# Side-chain choices in a minibinder for a bacterial 4Fe-4S protein

The target is a bacterial 4Fe-4S dicluster domain-containing protein. Its site combines a largely nonpolar helical surface (V20, V21, L24, W123, L127) with polar and charged neighbors, including R16, E17, R41 and H129. Every structure and binding effect described here is computed, not measured.

Target sequence: MPQHIGVDHSLCTGCRECEVVCSLRHFGECNPDRSAIRVLRKESEGLAVPLPLVCQHCDQPACLEACPVEALSRSPETGRLTVDGSVCTGCGSCAEACPAGCLFMDGKDDIILCCDLCRGETWCVTLCHSGCLTLSDGLAETGEVRVQRLADIREAEFQRAVSAASGGK

Starting binder, with 65 residues and two helices: PSLYEEMEEIQDEFIEEQGEKLKKLLEKFINEYDEERKKEILEEWRDIFYGEMTEEMEDFLKKLQ

The predicted pose of the binder on its target:
């Protein structure tokens, strides 16, 4: 089964190195809006804890089923999700279908970005000085379990931020 | 906009400003075989994010006083 990028959000500092290196590696641009991994910053006022969101490579990906133009498919060589940029219209239906929203609109082209692990390079992991990101072999859990955990963390952090802003509930 | 939104904008501007330096550092890291030299490049990369960028955000916070 494909590897994936493990996320321990308790270690994330919000420095955004991962966004920079991802966009540099894939587009030659130092541009976080062109990254396939994004550190969640503001689902609401007062979100204080950074959360890196990156595709967890589900076995039965809801995003693939949601694409109206069938731009997403599974690579026969790696089992990972791939996006055909020549077909993709940038509508975002795949991101809406993902429980944690781990697919992202490119900041320059009308396409969706999905982590492909850089053919194993994963510079985002190498450069993550906090140790938040790791390269894992995916044998212990399905991608569905991992993405649901990210979705649960995202929801819990949103609720904490709302409680803090309103004085504790 | 929240304080976090304003600080994110400072991060965006800093990252854009440093773009060529960061690109050159990544290229040096990828092409380096000596482990000690690779560590030095990683330290320089780290200093941009944890030194220089952090300092700019702290300076912004001081101006709000």
């Amino acid at each position: 089964m494909p590897q994936h990028i493990g996320v321990d959000h308790s270690l994330c500092t919000g420095c955004r190195e991962c966004e920079v290196v991802c966009s540099l590696r894939h587009f030659g641009e130092c541009n976080p809006d062109r990254s396939a991994i994004r550190v969640l910053r503001k689902e609401s006022e007062g979100l204080a804890v950074p959360l890196p969101l990156v595709c967890q490579h589900c076995d039965q990906p809801a995003c693939l089923e949601a694409c109206p133009v069938e731009a997403l498919s599974r690579s026969p060589e790696t089992g990972r999700l791939t996006v055909d940029g020549s077909v993709c219209t940038g509508c975002g239906s795949c991101a809406e279908a993902c429980p944690a929203g781990c697919l992202f609109m490119d900041g320059k082209d009308d396409i969706i970005l999905c982590c492909d692990l850089c053919r194993g390079e994963t510079w985002c992991v190498t450069l993550c000085h906090s140790g938040c990101l790791t390269l894992s072999d995916g044998l212990a859990e399905t991608g569905e379990v991992r993405v649901q955990r990210l979705a649960d963390i995202r929801e819990a952090e949103f609720q904490r931020a709302v409680s803090a802003a309103s004085g504790g509930k | 906009p929240s304080l976090y939104e304003e600080m994110e904008e400072i991060q965006d501007e800093f990252i854009e400003e440093q773009g060529e330096k960061l690109k050159k550092l990544l290229e040096k890291f990828i092409n380096e075989y000596d482990e000690e030299r690779k560590k030095e490049i990683l330290e320089e990369w780290r200093d941009i994010f944890y030194g220089e960028m952090t300092e700019e955000m702290e300076d912004f916070l001081k101006k709000l006083q």

Each round mutates the parent, meaning the best design so far. Mutations always name binder residues.

## Round 1: F49N

Binder F49 rests against target E17 and V20. Imagine a version that differs from the parent only by F49N: how would its predicted affinity compare?

It is far lower, and the variant finds no reliable pose. A small, polar amide probably cannot replace the ring's nonpolar cover over target V20.

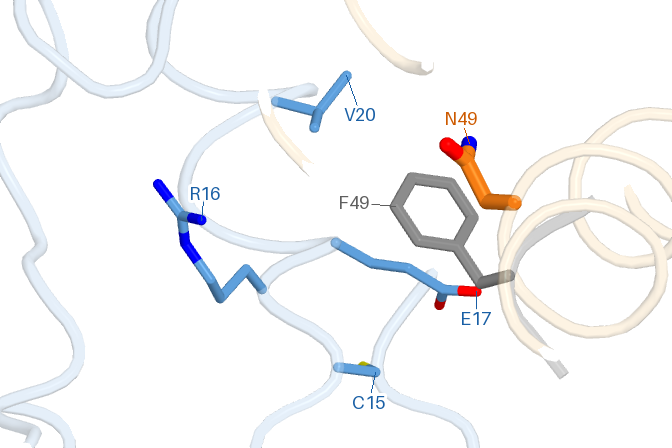
F49N near target E17 and V20, with the old side chain gray, the new one orange and target residues blue. These views use one predicted model apiece and draw its polar contacts as dashes; some don't hold up in repeat predictions, and the text doesn't count them.

## Round 2: D12N

Binder D12 forms a salt bridge with target R16. Would D12N be predicted to bind better or worse?

Neither; it is about the same, and the parent stays. N12 hydrogen-bonds to the same arginine, suggesting that a neutral partner of similar length suffices.

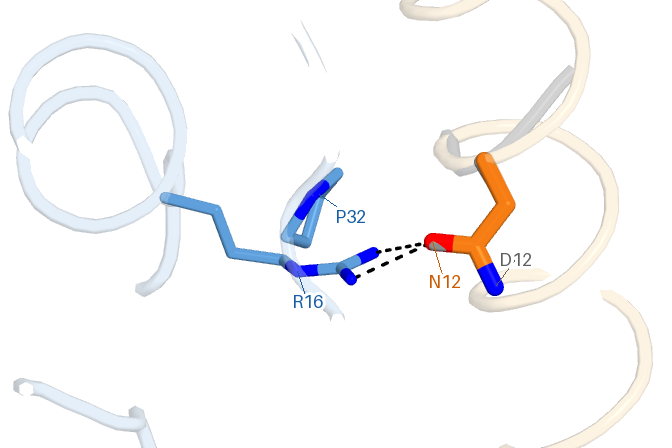
D12N beside target R16 and P32.

## Round 3: E8Y

Binder E8 lies against target R41 in a salt bridge. If E8Y were made, would you expect a stronger or weaker binder?

The prediction is comparable, so the parent remains. Y8 lies against target R16 and R41 and hydrogen-bonds to the V39 backbone, perhaps offsetting the lost charge pair.

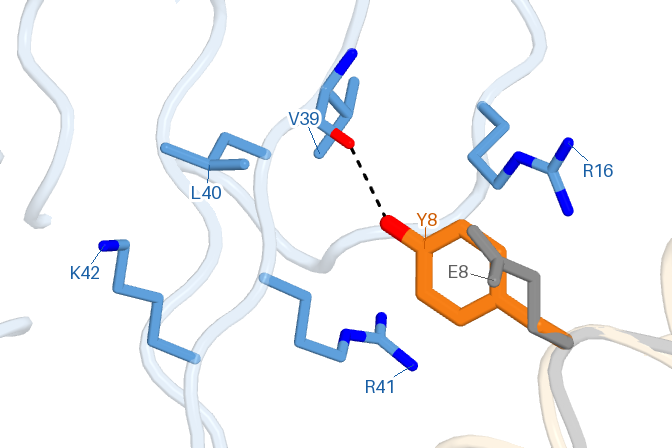
E8Y with target R16, V39 and R41.

## Round 4: I15L/L26I/F29K

Binder I15 touches target V20 and P32, binder L26 meets target V21 and L24, and binder F29 covers target W123 and T126. Is the triple variant predicted to be better, worse or the same?

It is far worse, with no dependable placement on the target. Lysine brings charge to a nonpolar patch, a plausible cause, but the two changes in branching could also matter.

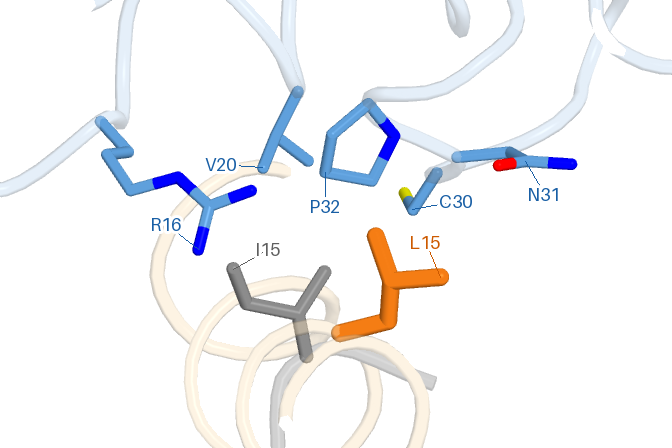
I15L near target V20, C30 and P32.

## Round 5: L26F

Binder L26 contacts target V21 and L24. With only L26F changed, how would predicted affinity compare?

It is higher, and this variant becomes the parent. F26 keeps those partners and also reaches target R25, W123 and L127. The broad ring probably fills the space between the target's helices more fully, outweighing contacts lost by binder Y4, L42 and Y50.

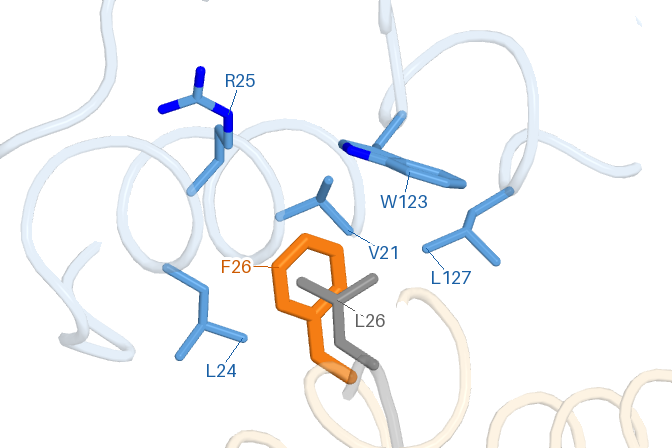
L26F among target V21, L24, R25, W123 and L127.

## Round 6: E8D

In the new parent, binder E8 leans on target K42. Would E8D bind better or worse in the model?

It does about equally well and is not kept. D8 forms salt bridges with target R16 and R41, yet these bring no clear gain. Together with E8Y, this suggests a tolerant position.

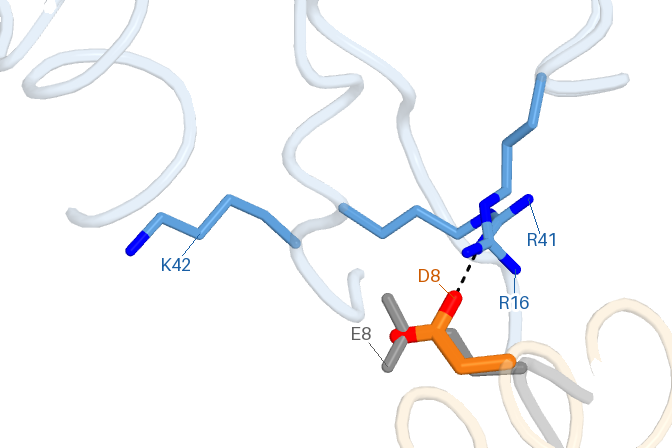
E8D with target R16, R41 and K42.

## Round 7: Y50M

Binder Y50 touches target C15, E17 and H129, hydrogen-bonding to E17. Would you expect Y50M to give a stronger or weaker binder?

Neither; predicted binding is comparable, and the parent stands. M50 retains only target H129, so the tyrosine's ring and hydrogen bond appear dispensable.

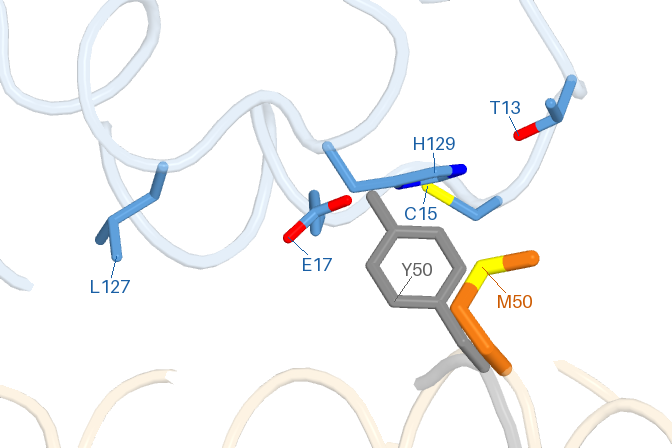
Y50M near target C15, E17 and H129.

## Round 8: Q11V/I30W/M53F

Binder Q11 hydrogen-bonds to target R16 and the G14 backbone. Binder I30 sits on target W123, and binder M53 on target C15. Is this variant's predicted binding better, worse or the same?

It is far worse, and the binder changes pose. V11 and W30 have no lasting target contact, while F53 only grazes target T13 and C15. Lost hydrogen bonding or added bulk could be responsible; this round cannot separate them.

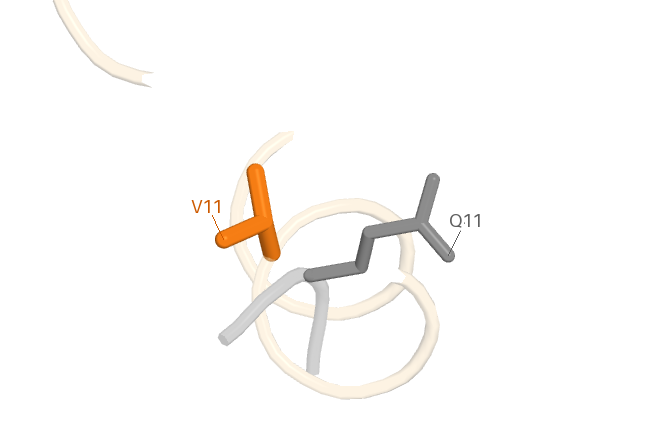
Q11V, with the old binder laid onto the new pose and no target residue close enough to draw.

## Round 9: D12E

Binder D12 still pairs with target R16. Imagine lengthening it through D12E: how would predicted affinity compare?

It is lower, and the mutation is dropped. E12 keeps the charge but holds no steady target contact. Since asparagine was tolerated, side-chain length seems more important here than charge.

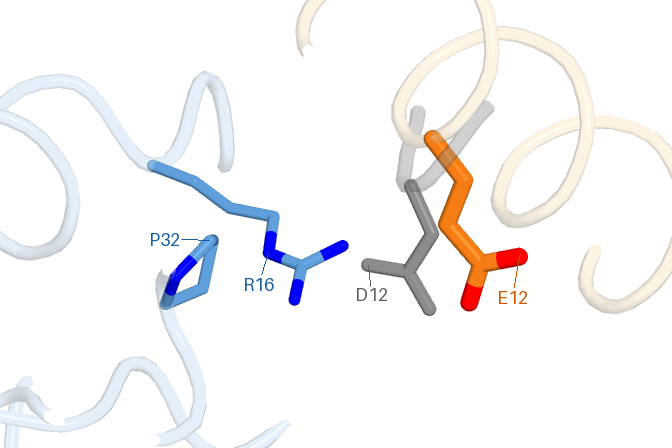
D12E beside target R16 and P32.

## Round 10: I30W

Binder I30 rests on target W123. Would I30W alone be predicted to bind better or worse than the parent?

Much worse. The pose changes, and W30 makes no consistent target contact, perhaps because its large ring cannot fit where isoleucine did. This mutation could account for round 8's loss, although that does not clear the other mutations made there.

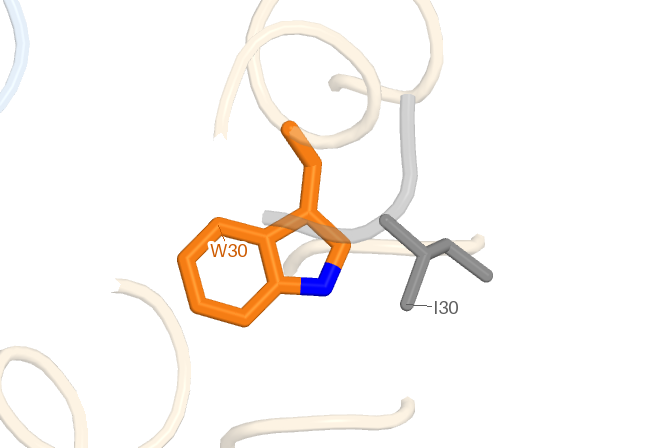
I30W, with the old binder overlaid on the new pose and no target residue near enough to show.

## Round 11: Y4M/I30L/W45L

Binder Y4 touches target G46, and binder I30 touches target W123. Binder W45 spans target V21, L24 and L127 and hydrogen-bonds to E17. Would you expect these mutations to strengthen or weaken binding?

Predicted binding is far weaker. M4 loses steady contact, L30 still meets target W123, and L45 merely brushes target E17 and L127. Removing tryptophan's broad surface is a likely contributor, though it is not tested alone.

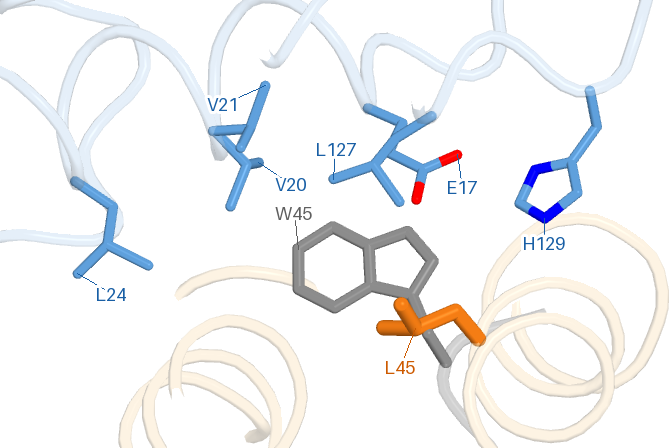
W45L with target E17, V21, L24 and L127.

## Round 12: L42A/F49S/Y50E

Binder L42 grazes target L127, binder F49 covers target E17 and V20, and binder Y50 meets target C15, E17 and H129. Is the modelled variant better, worse or the same?

It is far worse. A42 makes only glancing contact. S49 hydrogen-bonds to target E17 but leaves V20, while E50 bonds to target H129 but brings negative charge close to E17. Lost nonpolar cover, echoing F49N, and charge repulsion may both contribute.

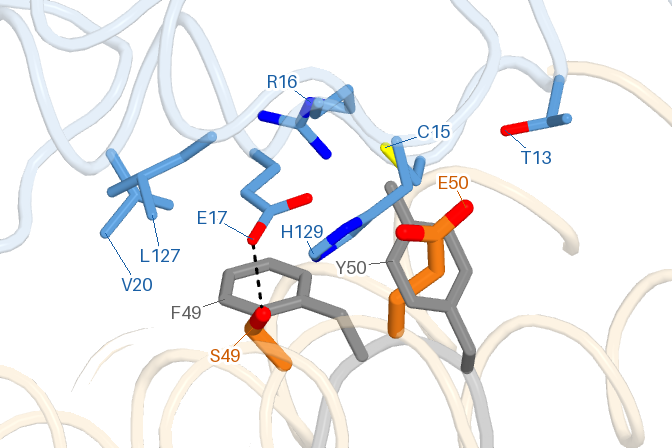
F49S and Y50E near target E17, V20 and H129.

## Round 13: S2G/D12Y/K23L

Binder S2 brushes target E45, and binder D12 pairs with target R16. Binder K23 lies on target L24 and hydrogen-bonds to the G28 backbone. With all three mutations, how would predicted affinity compare?

It is lower, so the parent stays. G2 has no persistent contact, Y12 lies on target P32 instead of pairing with R16, and L23 keeps target L24 without the hydrogen bond. The lost polar links may explain the decline, but no mutation is isolated.

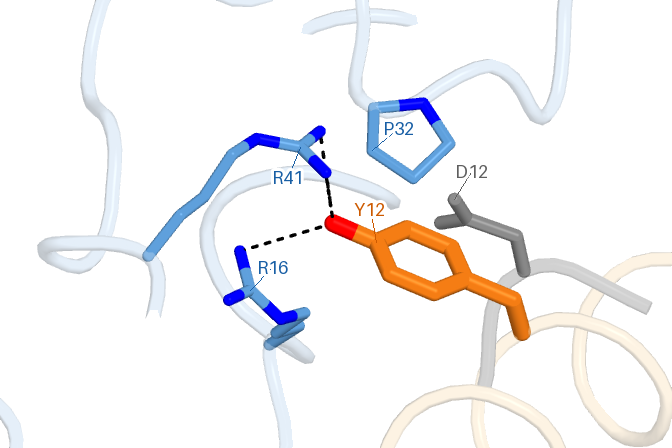
D12Y with target R16, P32 and R41.

## Round 14: S2G/D12E/I30Y

Binder S2, D12 and I30 meet target E45 (lightly), R16 and W123, respectively. Would this combination be predicted to bind better or worse?

Far worse. G2 and E12 lack steady contacts. Y30 stays on target W123 and hydrogen-bonds to E121, but binder L22, F26 and F29 each lose packing. D12E already hurts alone, and a bulky ring at position 30 may add to the cost by displacing its neighbors.

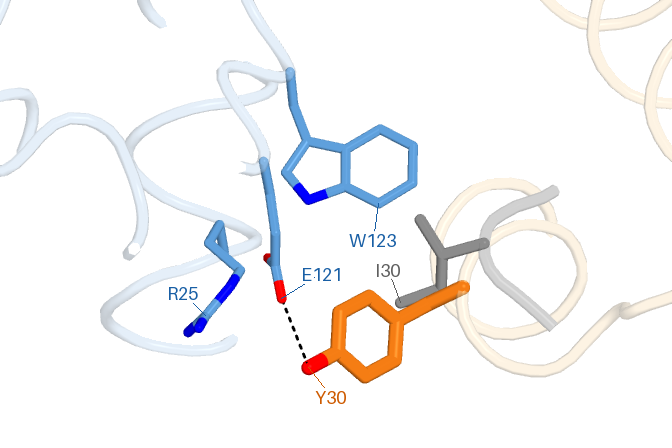
I30Y near target R25, E121 and W123.

## Round 15: S2A/L22A/F26M

Binder S2 skims target E45, binder L22 touches target C30, and binder F26 nestles among target V21, L24, R25, W123 and L127. Would you expect the variant to be stronger or weaker?

It is predicted to be far weaker, and no convincing pose emerges. Shortening L22 and removing the F26 ring probably strip away nonpolar support together, though their shares are unknown.

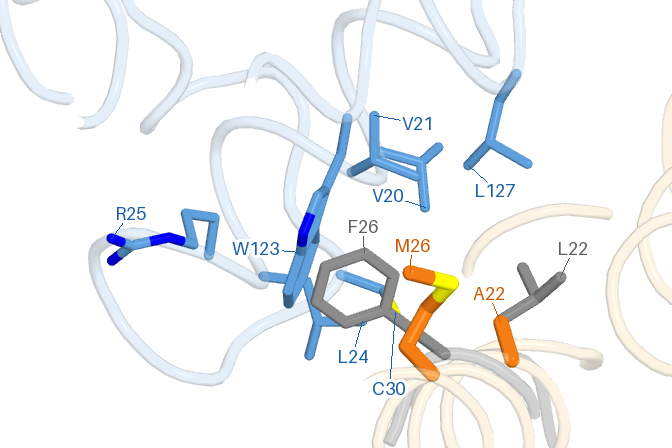
F26M and L22A with target V21, L24, C30 and W123.

## Round 16: R46H/Y50V/T54R

Binder R46 lies against target H129, binder Y50 touches target C15, E17 and H129, and binder T54 has no regular target contact. Is predicted binding better, worse or the same after these mutations?

It is better, and all three are kept. H46 stays on target H129 and hydrogen-bonds to the L127 backbone, V50 touches H129, and R54 remains without a steady partner. Binder Y4 and L42 gain packing, while F26 and M53 lose some. Smaller side chains may seat the second helix more comfortably, but no single mutation can be credited.

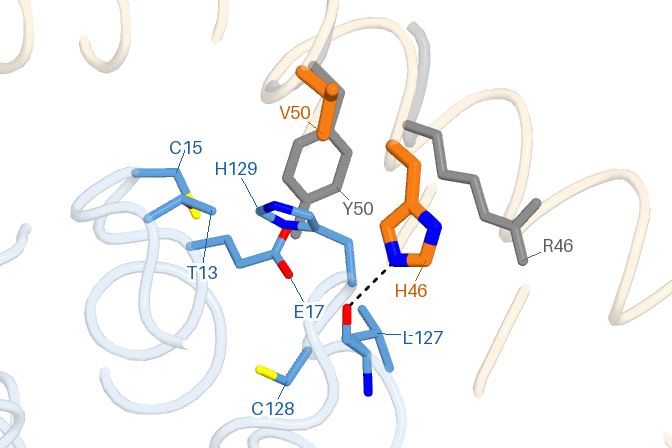
R46H and Y50V near target E17, L127 and H129.

## The best design

The overall best carries L26F/R46H/Y50V/T54R. It is predicted to bind far better than the start, with a confidently modelled interface.

Final sequence: PSLYEEMEEIQDEFIEEQGEKLKKLFEKFINEYDEERKKEILEEWHDIFVGEMREEMEDFLKKLQ

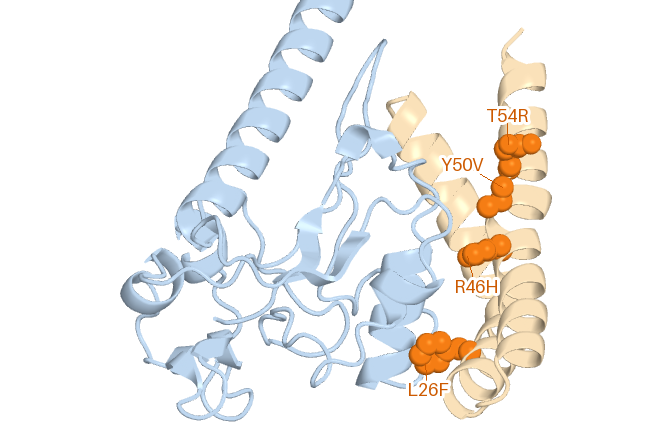
The final complex, with the target pale blue, the binder pale orange and side chains that differ from the start as orange spheres.

## What this target wants

The predictions favor broad nonpolar cover over target V20, V21, L24, W123 and L127. Binder F26 and F49 have support from single mutations, while the case for W45, F29, I15 and L22 rests on contacts and combined changes. Beside target W123, they favor the compact isoleucine at binder position 30.

Around that core, they favor a short aspartate or asparagine at binder position 12, facing target R16, and are consistent with keeping the hydrogen bonds of binder Q11 and K23. Near target H129, binder H46 and V50 do well in combination with R54. Binder position 8 accepts glutamate, aspartate or tyrosine.

They argue against small polar residues at binder position 49, tryptophan at 30, glutamate at 12 and, less certainly, added negative charge beside target E17.